The target is a DinB-like domain-containing protein from Propionibacteriaceae.

Target sequence: MAGFEGCAQCGFRPIRPLSAIPARLTDSIGRWRVVLERADVAVRPEPDVWSPLEYACHVLDVHRVFTTRVEQMRSEDTPTFAEWDGEVAAVEGDYNARDPRSVASDYETAAHRAAELFAALEEDAWQRPGLRADGMRFTIASLADYWLHEVQHHLADAER

Starting design, an 82-residue minibinder: QSASDLYRRMRDAEDFMERARQRPLSDSEFRRFKILARRLISAASRRARSRGRAAPRIRRARAELLRAYRRVYRQHRRQNQQ

In silico complex, binder last:
């Protein structure tokens, strides 16, 4: 079972109570909007380090992919997730060429959908299992910990 | 799958991608190429996250493979726009 205790680099800790997750997702919208309004949003600080725009696109896709995973875990018995690689997605999506205003709008939509999904979960749904392609097992609760860490960690990367 | 086998596959894929820059892929070749490249990069990502002495080498090879993949992908996209 995949477990997550926290991240020393960004200070993330699993969100408890789980009912606080929707608010954390919607609170992220304004912070990402501020990032996406920066004039240098598409400037990479180093050739191998993503720009703030690329981080925003990545987290937007995290919302979309992980929403699908949670929906699968609600409706299927122990589904195996489709493989997804964030670096491949960045290549195929041409992240640094995206319109920051469109990304901010899309981010807001995806974050609200995610918040609604979590708010609608019944208490017993949080323990429903799913598998990553390598066999790593998650529950909806442990997947949410990974998901929210992605949001917070990369917001910290993008804000500085 | 051993780290050595993965590393060899990544190097072979890089060599293929270099040849593809000189002879662009057809649409059907590109579709198959994407499937294989995605699978290989994903396996490399998983290996790079595991504990082990090979992780730094795998991480470096993955970065190079991603750069090569980007060049082929962009070339094919330009080809299809014109």
């Amino acid at each position: 079972m995949a477990g997550f205790e926290g991240c020393a680099q960004c200070g993330f800790r699993p969100i408890r109570p789980l009912s606080a997750i929707p608010a954390r997702l919607t609170d992220s919208i304004g912070r990402w909007r501020v990032v996406l309004e920066r004039a240098d949003v598409a400037v990479r600080p180093e050739p191998d380090v993503w720009s703030p725009l690329e981080y925003a696109c990545h987290v937007l896709d995290v919302h979309r992919v992980f929403t699908t995973r949670v929906e699968q875990m609600r409706s299927e018995d122990t589904p195996t997730f489709a493989e997804w690689d964030g670096e491949v997605a960045a290549v195929e999506g041409d992240y640094n060429a995206r319109d920051p205003r469109s990304v901010a709008s899309d981010y807001e939509t995806a974050a609200h959908r995610a918040a609604e999904l979590f708010a609608a979960l019944e208490e017993d749904a949080w323990q429903r299992p799913g598998l990553r392609a390598d066999g790593m097992r998650f529950t909806i609760a442990s997947l949410a910990d990974y998901w929210l860490h992605e949001v917070q960690h990369h917001l910290a990367d993008a804000e500085r | 799958q051993s780290a050595s086998d993965l590393y060899r596959r990544m190097r072979d894929a890089e060599d293929f991608m270099e040849r593809a820059r000189q002879r662009p892929l057809s649409d059907s070749e590109f579709r198959r190429f994407k499937i294989l490249a995605r699978r290989l990069i994903s396996a490399a990502s998983r290996r790079a996250r595991s504990r082990g002495r090979a992780a730094p080498r795998i991480r470096r090879a993955r970065a190079e493979l991603l750069r090569a993949y980007r060049r082929v992908y962009r070339q094919h996209r330009r080809q299809n726009q014109q």

The site is largely acidic. A target helix presents Glu87, Val88, Val91 and Glu92, nearby loops contribute Asp48, Glu83, Trp84, Asp85, Asp94 and Asp134, and a strand supplies Arg132. The binder faces it with helix 2 and helix 3. All structures and binding effects here are computed, not measured.

## Mutant 1

Predicted affinity after Arg46Ser + Leu66Ile: about unchanged. On helix 2, Ser46 gives up the salt bridge to target Glu83 and only grazes target Asp134. On helix 3, Ile66 rests against target Glu87 as leucine does, suggesting that a similar hydrophobic side chain can fill this spot. The starting design stays.

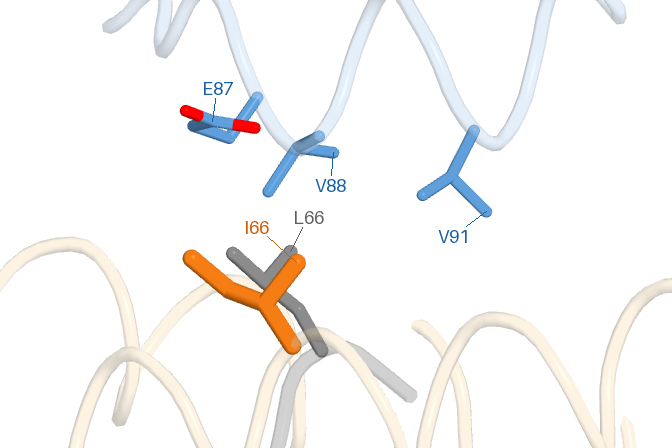
Leu66Ile near target Glu87, Val88 and Val91, with the old side chain gray, the new one orange and target residues blue. Throughout, dashed lines are the polar contacts of just the one model drawn; the text goes by what most predictions agree on, which may be fewer bonds.

## Mutant 2

Following Arg38Ala + Arg49Lys + Tyr69Asp, the binder is predicted to bind far less tightly, with no reliable placement on the target. In the starting design, Arg38 on helix 2 forms a salt bridge with target Glu92, while Tyr69 on helix 3 hydrogen-bonds to that glutamate and covers target Val91. Removing both partners and bringing in a negative charge probably hurts more than the conservative change at 49, near target Arg132.

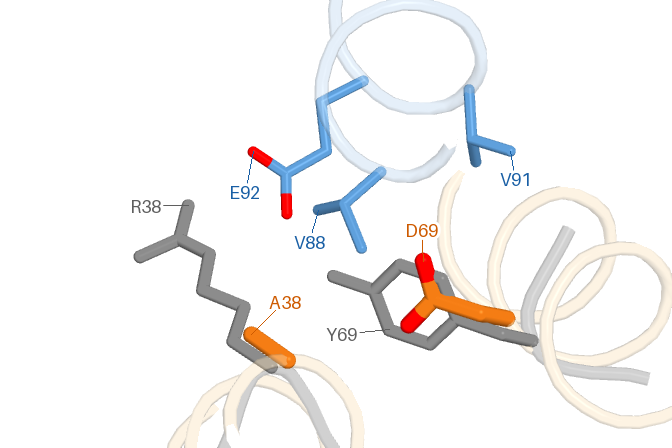
Arg38Ala and Tyr69Asp, overlaid on the earlier pose, with target Val88, Val91 and Glu92.

## Mutant 3

Predicted affinity after Arg38Ser + Arg62Tyr stands far below that of the starting design, and the binding mode is uncertain. Arg38 loses its charge pairing with target Glu92, and Arg62 on helix 3 loses its pairing with target Asp85. Neutral replacements likely serve this acidic surface poorly, though their effects cannot be separated.

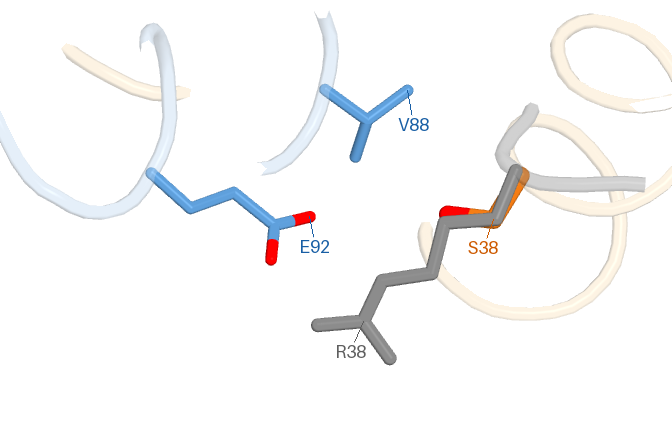
Arg38Ser, overlaid on the earlier pose, with target Val88 and Glu92.

## Mutant 4

Predicted affinity after Arg38Met + Tyr69Glu + Arg77Glu: greatly reduced, with no dependable model of the complex. Methionine cannot replace the salt bridge to target Glu92. The new glutamates would face that same residue and target Asp94, the salt-bridge partner of Arg77 on helix 3, so repulsion is a plausible cause.

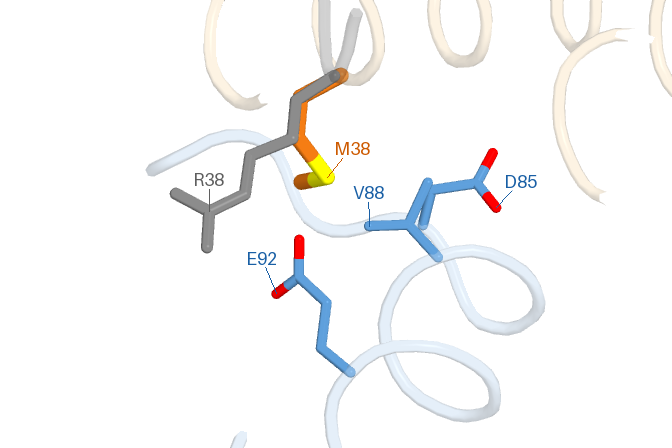
Arg38Met, overlaid on the earlier pose, with target Asp85, Val88 and Glu92.

## Mutant 5

Following Leu66Gly + Tyr69His, the binder is expected to bind much more weakly and finds no convincing position. Glycine removes the side chain lying against target Glu87 and may loosen helix 3. Histidine, shorter and more polar than tyrosine, may struggle to cover target Val91 while reaching Glu92.

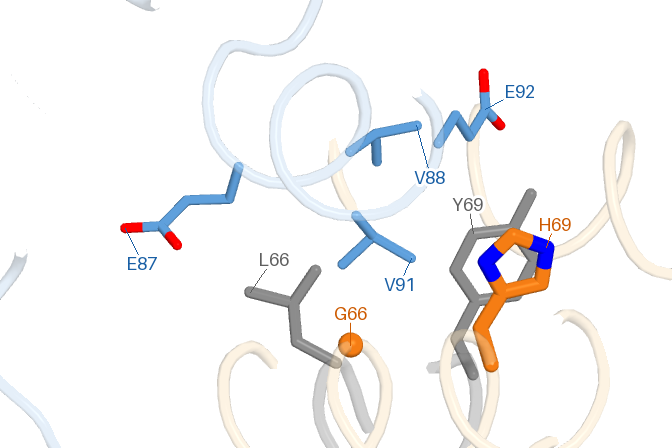
Tyr69His and Leu66Gly, overlaid on the earlier pose, with target Glu87, Val88, Val91 and Glu92.

## Mutant 6

Predicted affinity after Ser45Leu + Arg70Ala stands above that of the starting design. Ala70 on helix 3 still touches target Val91 but no longer holds a positive charge near target Arg44. Leu45 on helix 2 trades a hydrogen bond to target Asp85 for a glancing contact, and binder Arg62 gains a salt bridge to target Glu87. Relief of repulsion may explain the gain, although neither substitution is tested alone. Both carry forward.

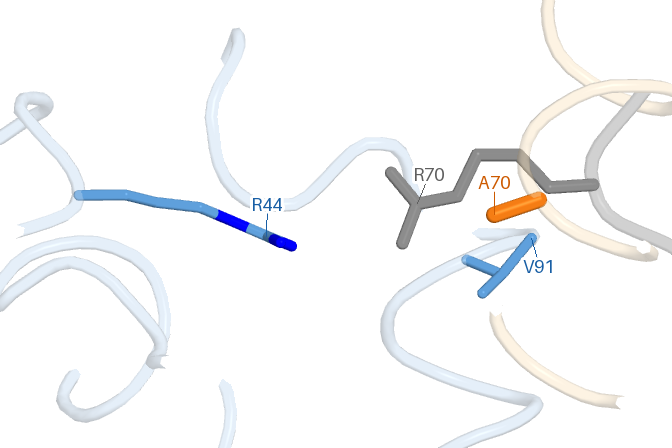
Arg70Ala with target Arg44 and Val91.

## Mutant 7

Predicted affinity after Arg49Tyr + Arg62Leu + Arg77Lys: sharply reduced, leaving the pose unresolved. Leucine cannot maintain the salt bridges from Arg62 to target Asp85 and Glu87, which is a likely cost. Lys77 keeps a charge suited to target Asp94, while Tyr49 removes one beside target Arg132, so their effects are harder to read.

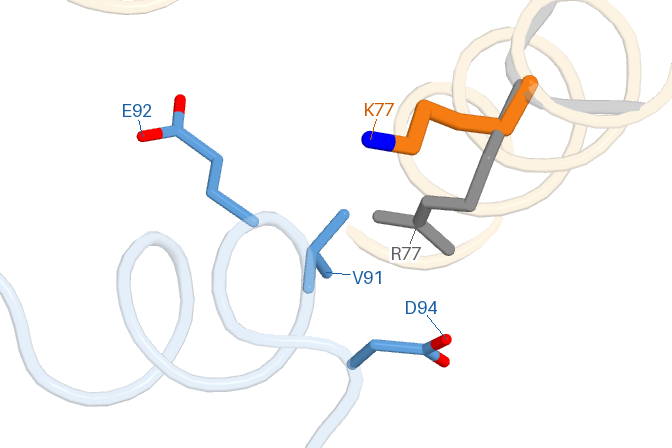
Arg77Lys, overlaid on the earlier pose, with target Val91, Glu92 and Asp94.

## Mutant 8

Following Arg74His, the binder is predicted to bind more tightly than the best design so far. Arg74 on helix 3 has no persistent target contact, whereas histidine settles against target Asp94. Binder Arg49 also picks up a salt bridge to target Asp134. The compact ring may fit this edge better than a long, mobile arginine. His74 is kept.

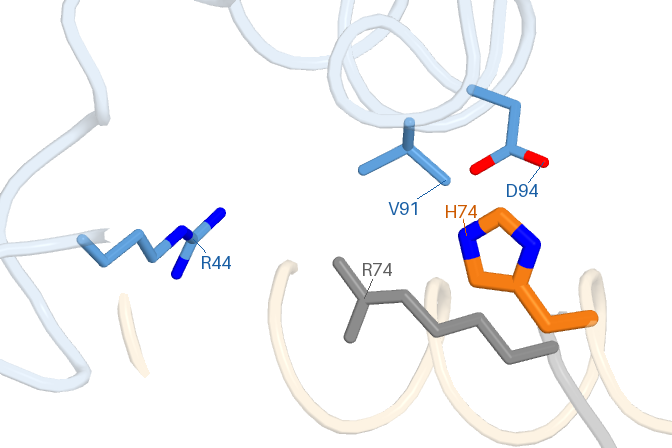
Arg74His with target Arg44, Val91 and Asp94.

## Mutant 9

Predicted affinity after Arg46Ser + Leu66Arg stands far below that of the best design so far, with no trustworthy pose. Arg46 had paired with target Glu83, and Leu66 had lain across target Glu87 and Val88. Since mutant 1 tolerates Ser46, albeit in an earlier background, Arg66 is the likelier cause. Despite the nearby acid, this spot seems to need nonpolar packing.

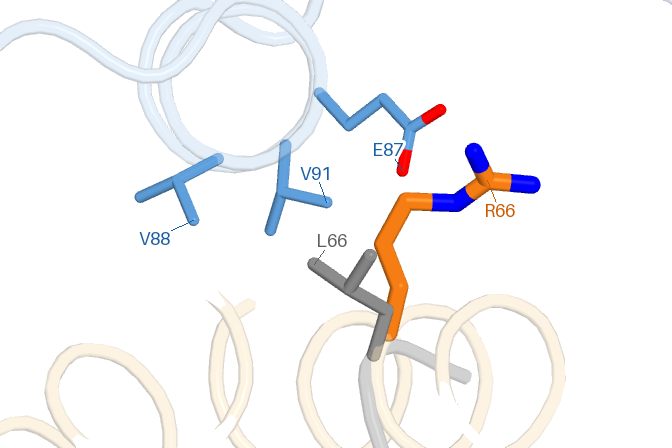
Leu66Arg with target Glu87, Val88 and Val91.

## Mutant 10

Predicted affinity after Arg62Lys + Tyr73Leu: improved. Lys62 keeps the salt bridge to target Glu87 but not Asp85, and Leu73 on helix 3 preserves the packing on target Val91 and Glu92. Binder Arg49 leaves target Arg132 and Asp134 to pair with Asp85 and Glu87, Leu66 reaches target Val91, and Arg46 loses touch with Asp134. The smaller side chains may permit this rearrangement, and both are retained.

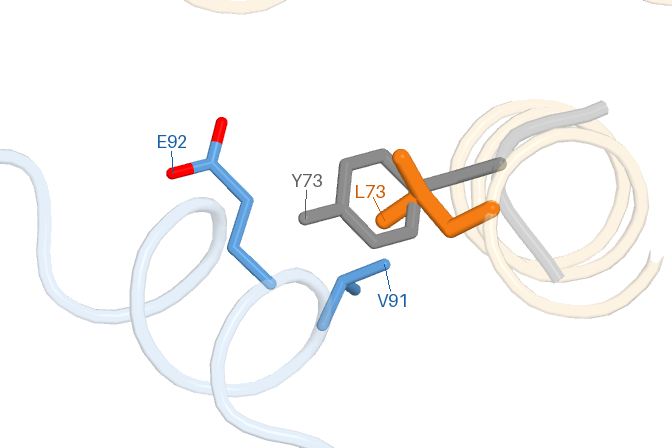
Tyr73Leu with target Val91 and Glu92.

## Mutant 11

Following Ser42Lys + Arg57Glu, the binder is predicted to bind far less tightly. Ser42 on helix 2 only brushes target Asp85 and Val88, while lysine forms a salt bridge with target Glu83. However, binder Arg49 loses its bridges to target Asp85 and Glu87. Position 57 on helix 3 makes no lasting contact either way, though its charge reversal could weaken attraction to the acidic site. The contacts do not fully explain so large a drop.

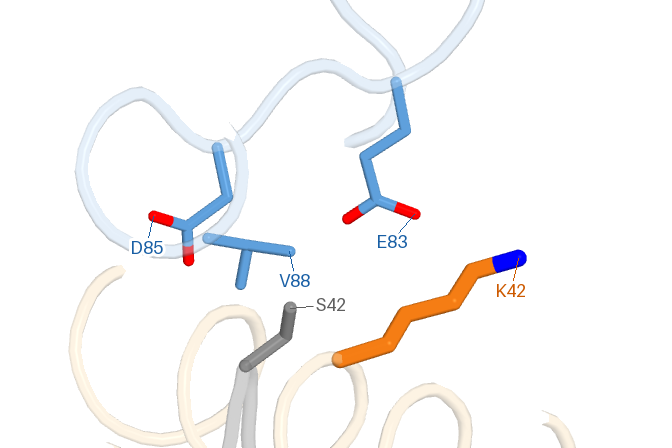
Ser42Lys with target Glu83, Asp85 and Val88.

## Mutant 12

Predicted affinity after Tyr7Leu + Ile41Phe + Gly52Ser stands far above that of the best design so far. On helix 2, Phe41 lies against target Val88, which isoleucine was only skimming. The binder shifts, so that Ser42 hydrogen-bonds to target Glu83 and Leu45 packs against Glu83 and Asp85. Arg49 gives up target Asp85 and Glu87, and Leu66 leaves Val91.

The larger ring is a plausible source of the gain, but Leu7 in helix 1 and Ser52 in a loop, neither in steady target contact, could act through the fold. All three carry forward.

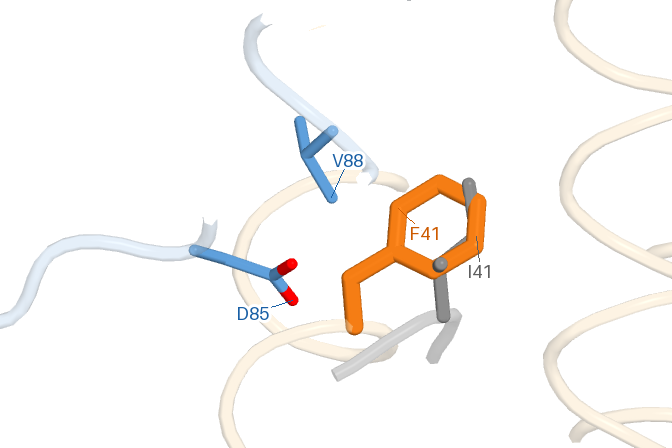
Ile41Phe with target Asp85 and Val88.

## Mutant 13

Predicted affinity after Arg38Leu + Leu45Lys: reduced. Leu38 loses the salt bridge to target Glu92, although binder Lys34 forms one instead. Lys45 hydrogen-bonds to the backbone of target Trp84 and still touches Asp85, but no longer packs on Glu83. Binder Arg77 also lets go of target Asp94. The new polar contacts apparently do not repay these losses.

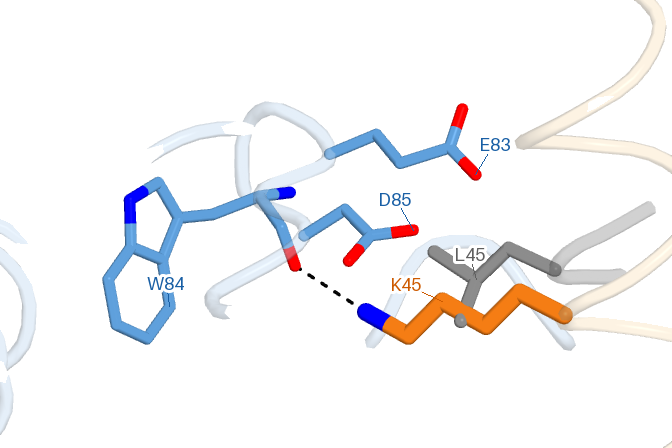
Leu45Lys with target Glu83, Trp84 and Asp85.

## Mutant 14

Following Ser42Val + Leu66Asp, the binder is expected to bind far more weakly, with no credible placement. Valine lacks the hydroxyl that bonds to target Glu83. Aspartate replaces packing on target Glu87 and Val88 with a charge that probably repels the former and suits the latter poorly.

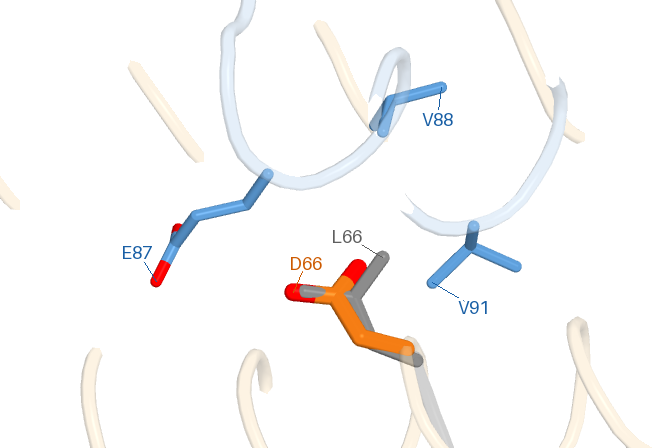
Leu66Asp, overlaid on the earlier pose, with target Glu87, Val88 and Val91.

## Mutant 15

Predicted affinity after Leu73Met stands about level with that of the best design so far. Methionine keeps the contact with target Glu92 but loses Val91, suggesting that this position has some freedom in hydrophobic shape. Leu73 stays.

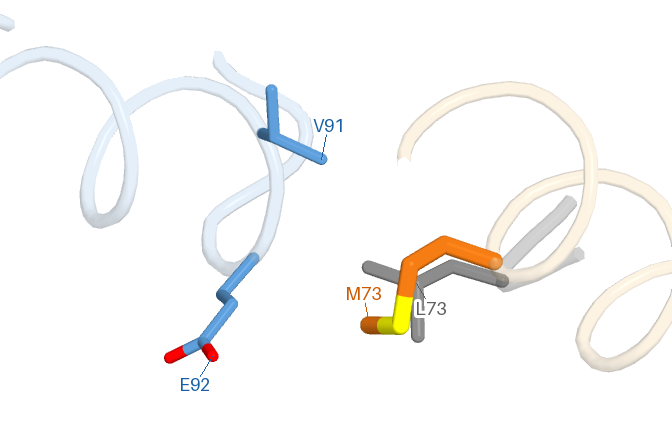
Leu73Met with target Val91 and Glu92.

## Mutant 16

Predicted affinity after Arg49Gly + Lys62Ser: greatly reduced, and the pose is no longer well defined. Serine removes the salt bridges that Lys62 now makes with target Asp85 and Glu87. Glycine ends the like-charge approach to target Arg132, but also removes the packing there and may destabilize helix 2.

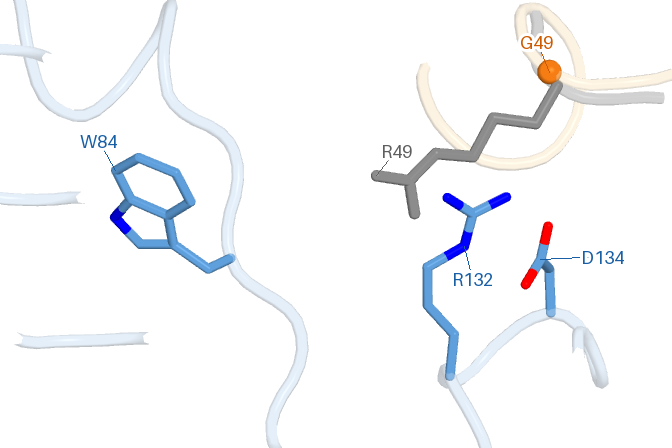
Arg49Gly, overlaid on the earlier pose, with target Trp84, Arg132 and Asp134.

## Mutant 17

Following Arg38Pro + Leu66Glu, the binder is predicted to bind far less tightly and cannot be placed reliably. Proline removes the salt bridge to target Glu92 and likely distorts helix 2. Glutamate would put a negative charge where leucine packs against target Glu87 and Val88.

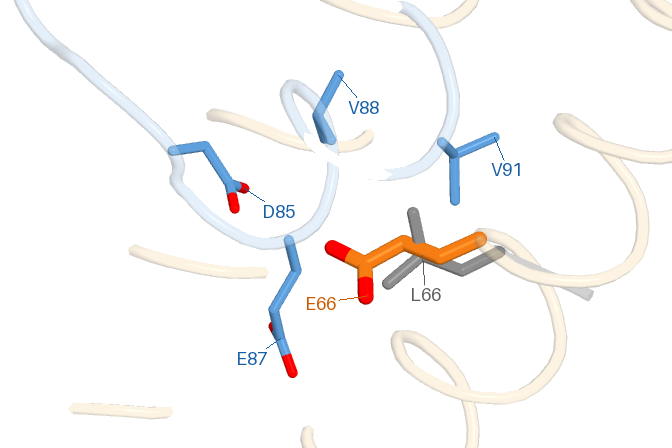
Leu66Glu, overlaid on the earlier pose, with target Asp85, Glu87, Val88 and Val91.

## What the target wants

The best design overall is mutant 12, carrying Tyr7Leu + Ile41Phe + Ser45Leu + Gly52Ser + Arg62Lys + Arg70Ala + Tyr73Leu + Arg74His. Its modelled interface is confident, and its predicted affinity is far above that of the start.

Final sequence: QSASDLLRRMRDAEDFMERARQRPLSDSEFRRFKILARRLFSAALRRARSRSRAAPRIRRAKAELLRAYARVLHQHRRQNQQ

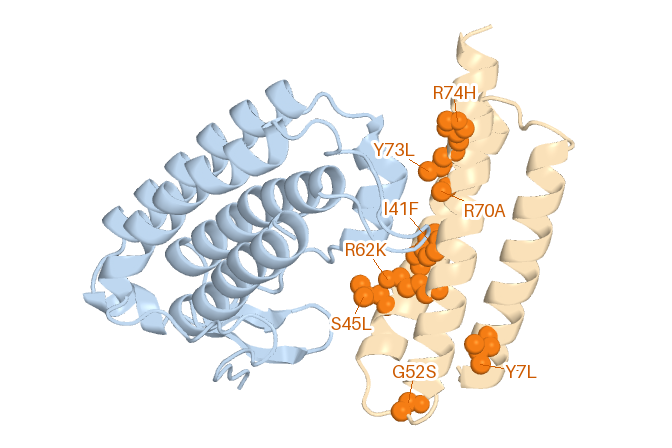
The final complex, with the target pale blue, the binder pale orange and side chains that differ from the start as orange spheres.

The predictions favor a hydrophobic center over target Val88 and Val91 and the acidic side chains flanking them. The binder supplies Phe41, Leu45, leucine or possibly isoleucine at 66, Tyr69 with its hydrogen bond to target Glu92, a small Ala70, and leucine or methionine at 73. Histidine is favored over arginine at 74, although its contact with target Asp94 does not persist in the final model.

Around this center, they favor positive charges paired with the target's acids: Arg38 with Glu92, lysine or arginine at 62 with Asp85 and Glu87, and Arg77 with Asp94. Binder Ser42 and Arg46 both engage target Glu83, though Arg46 appears replaceable.

They disfavor glycine or either charge at 66, acids at 69, neutral residues at 38 or 62, and probably a positive charge at 70 beside target Arg44. These preferences come from combined substitutions, so each is an inference. An added salt bridge alone does not ensure better predicted binding, as the rest of the interface can rearrange around it.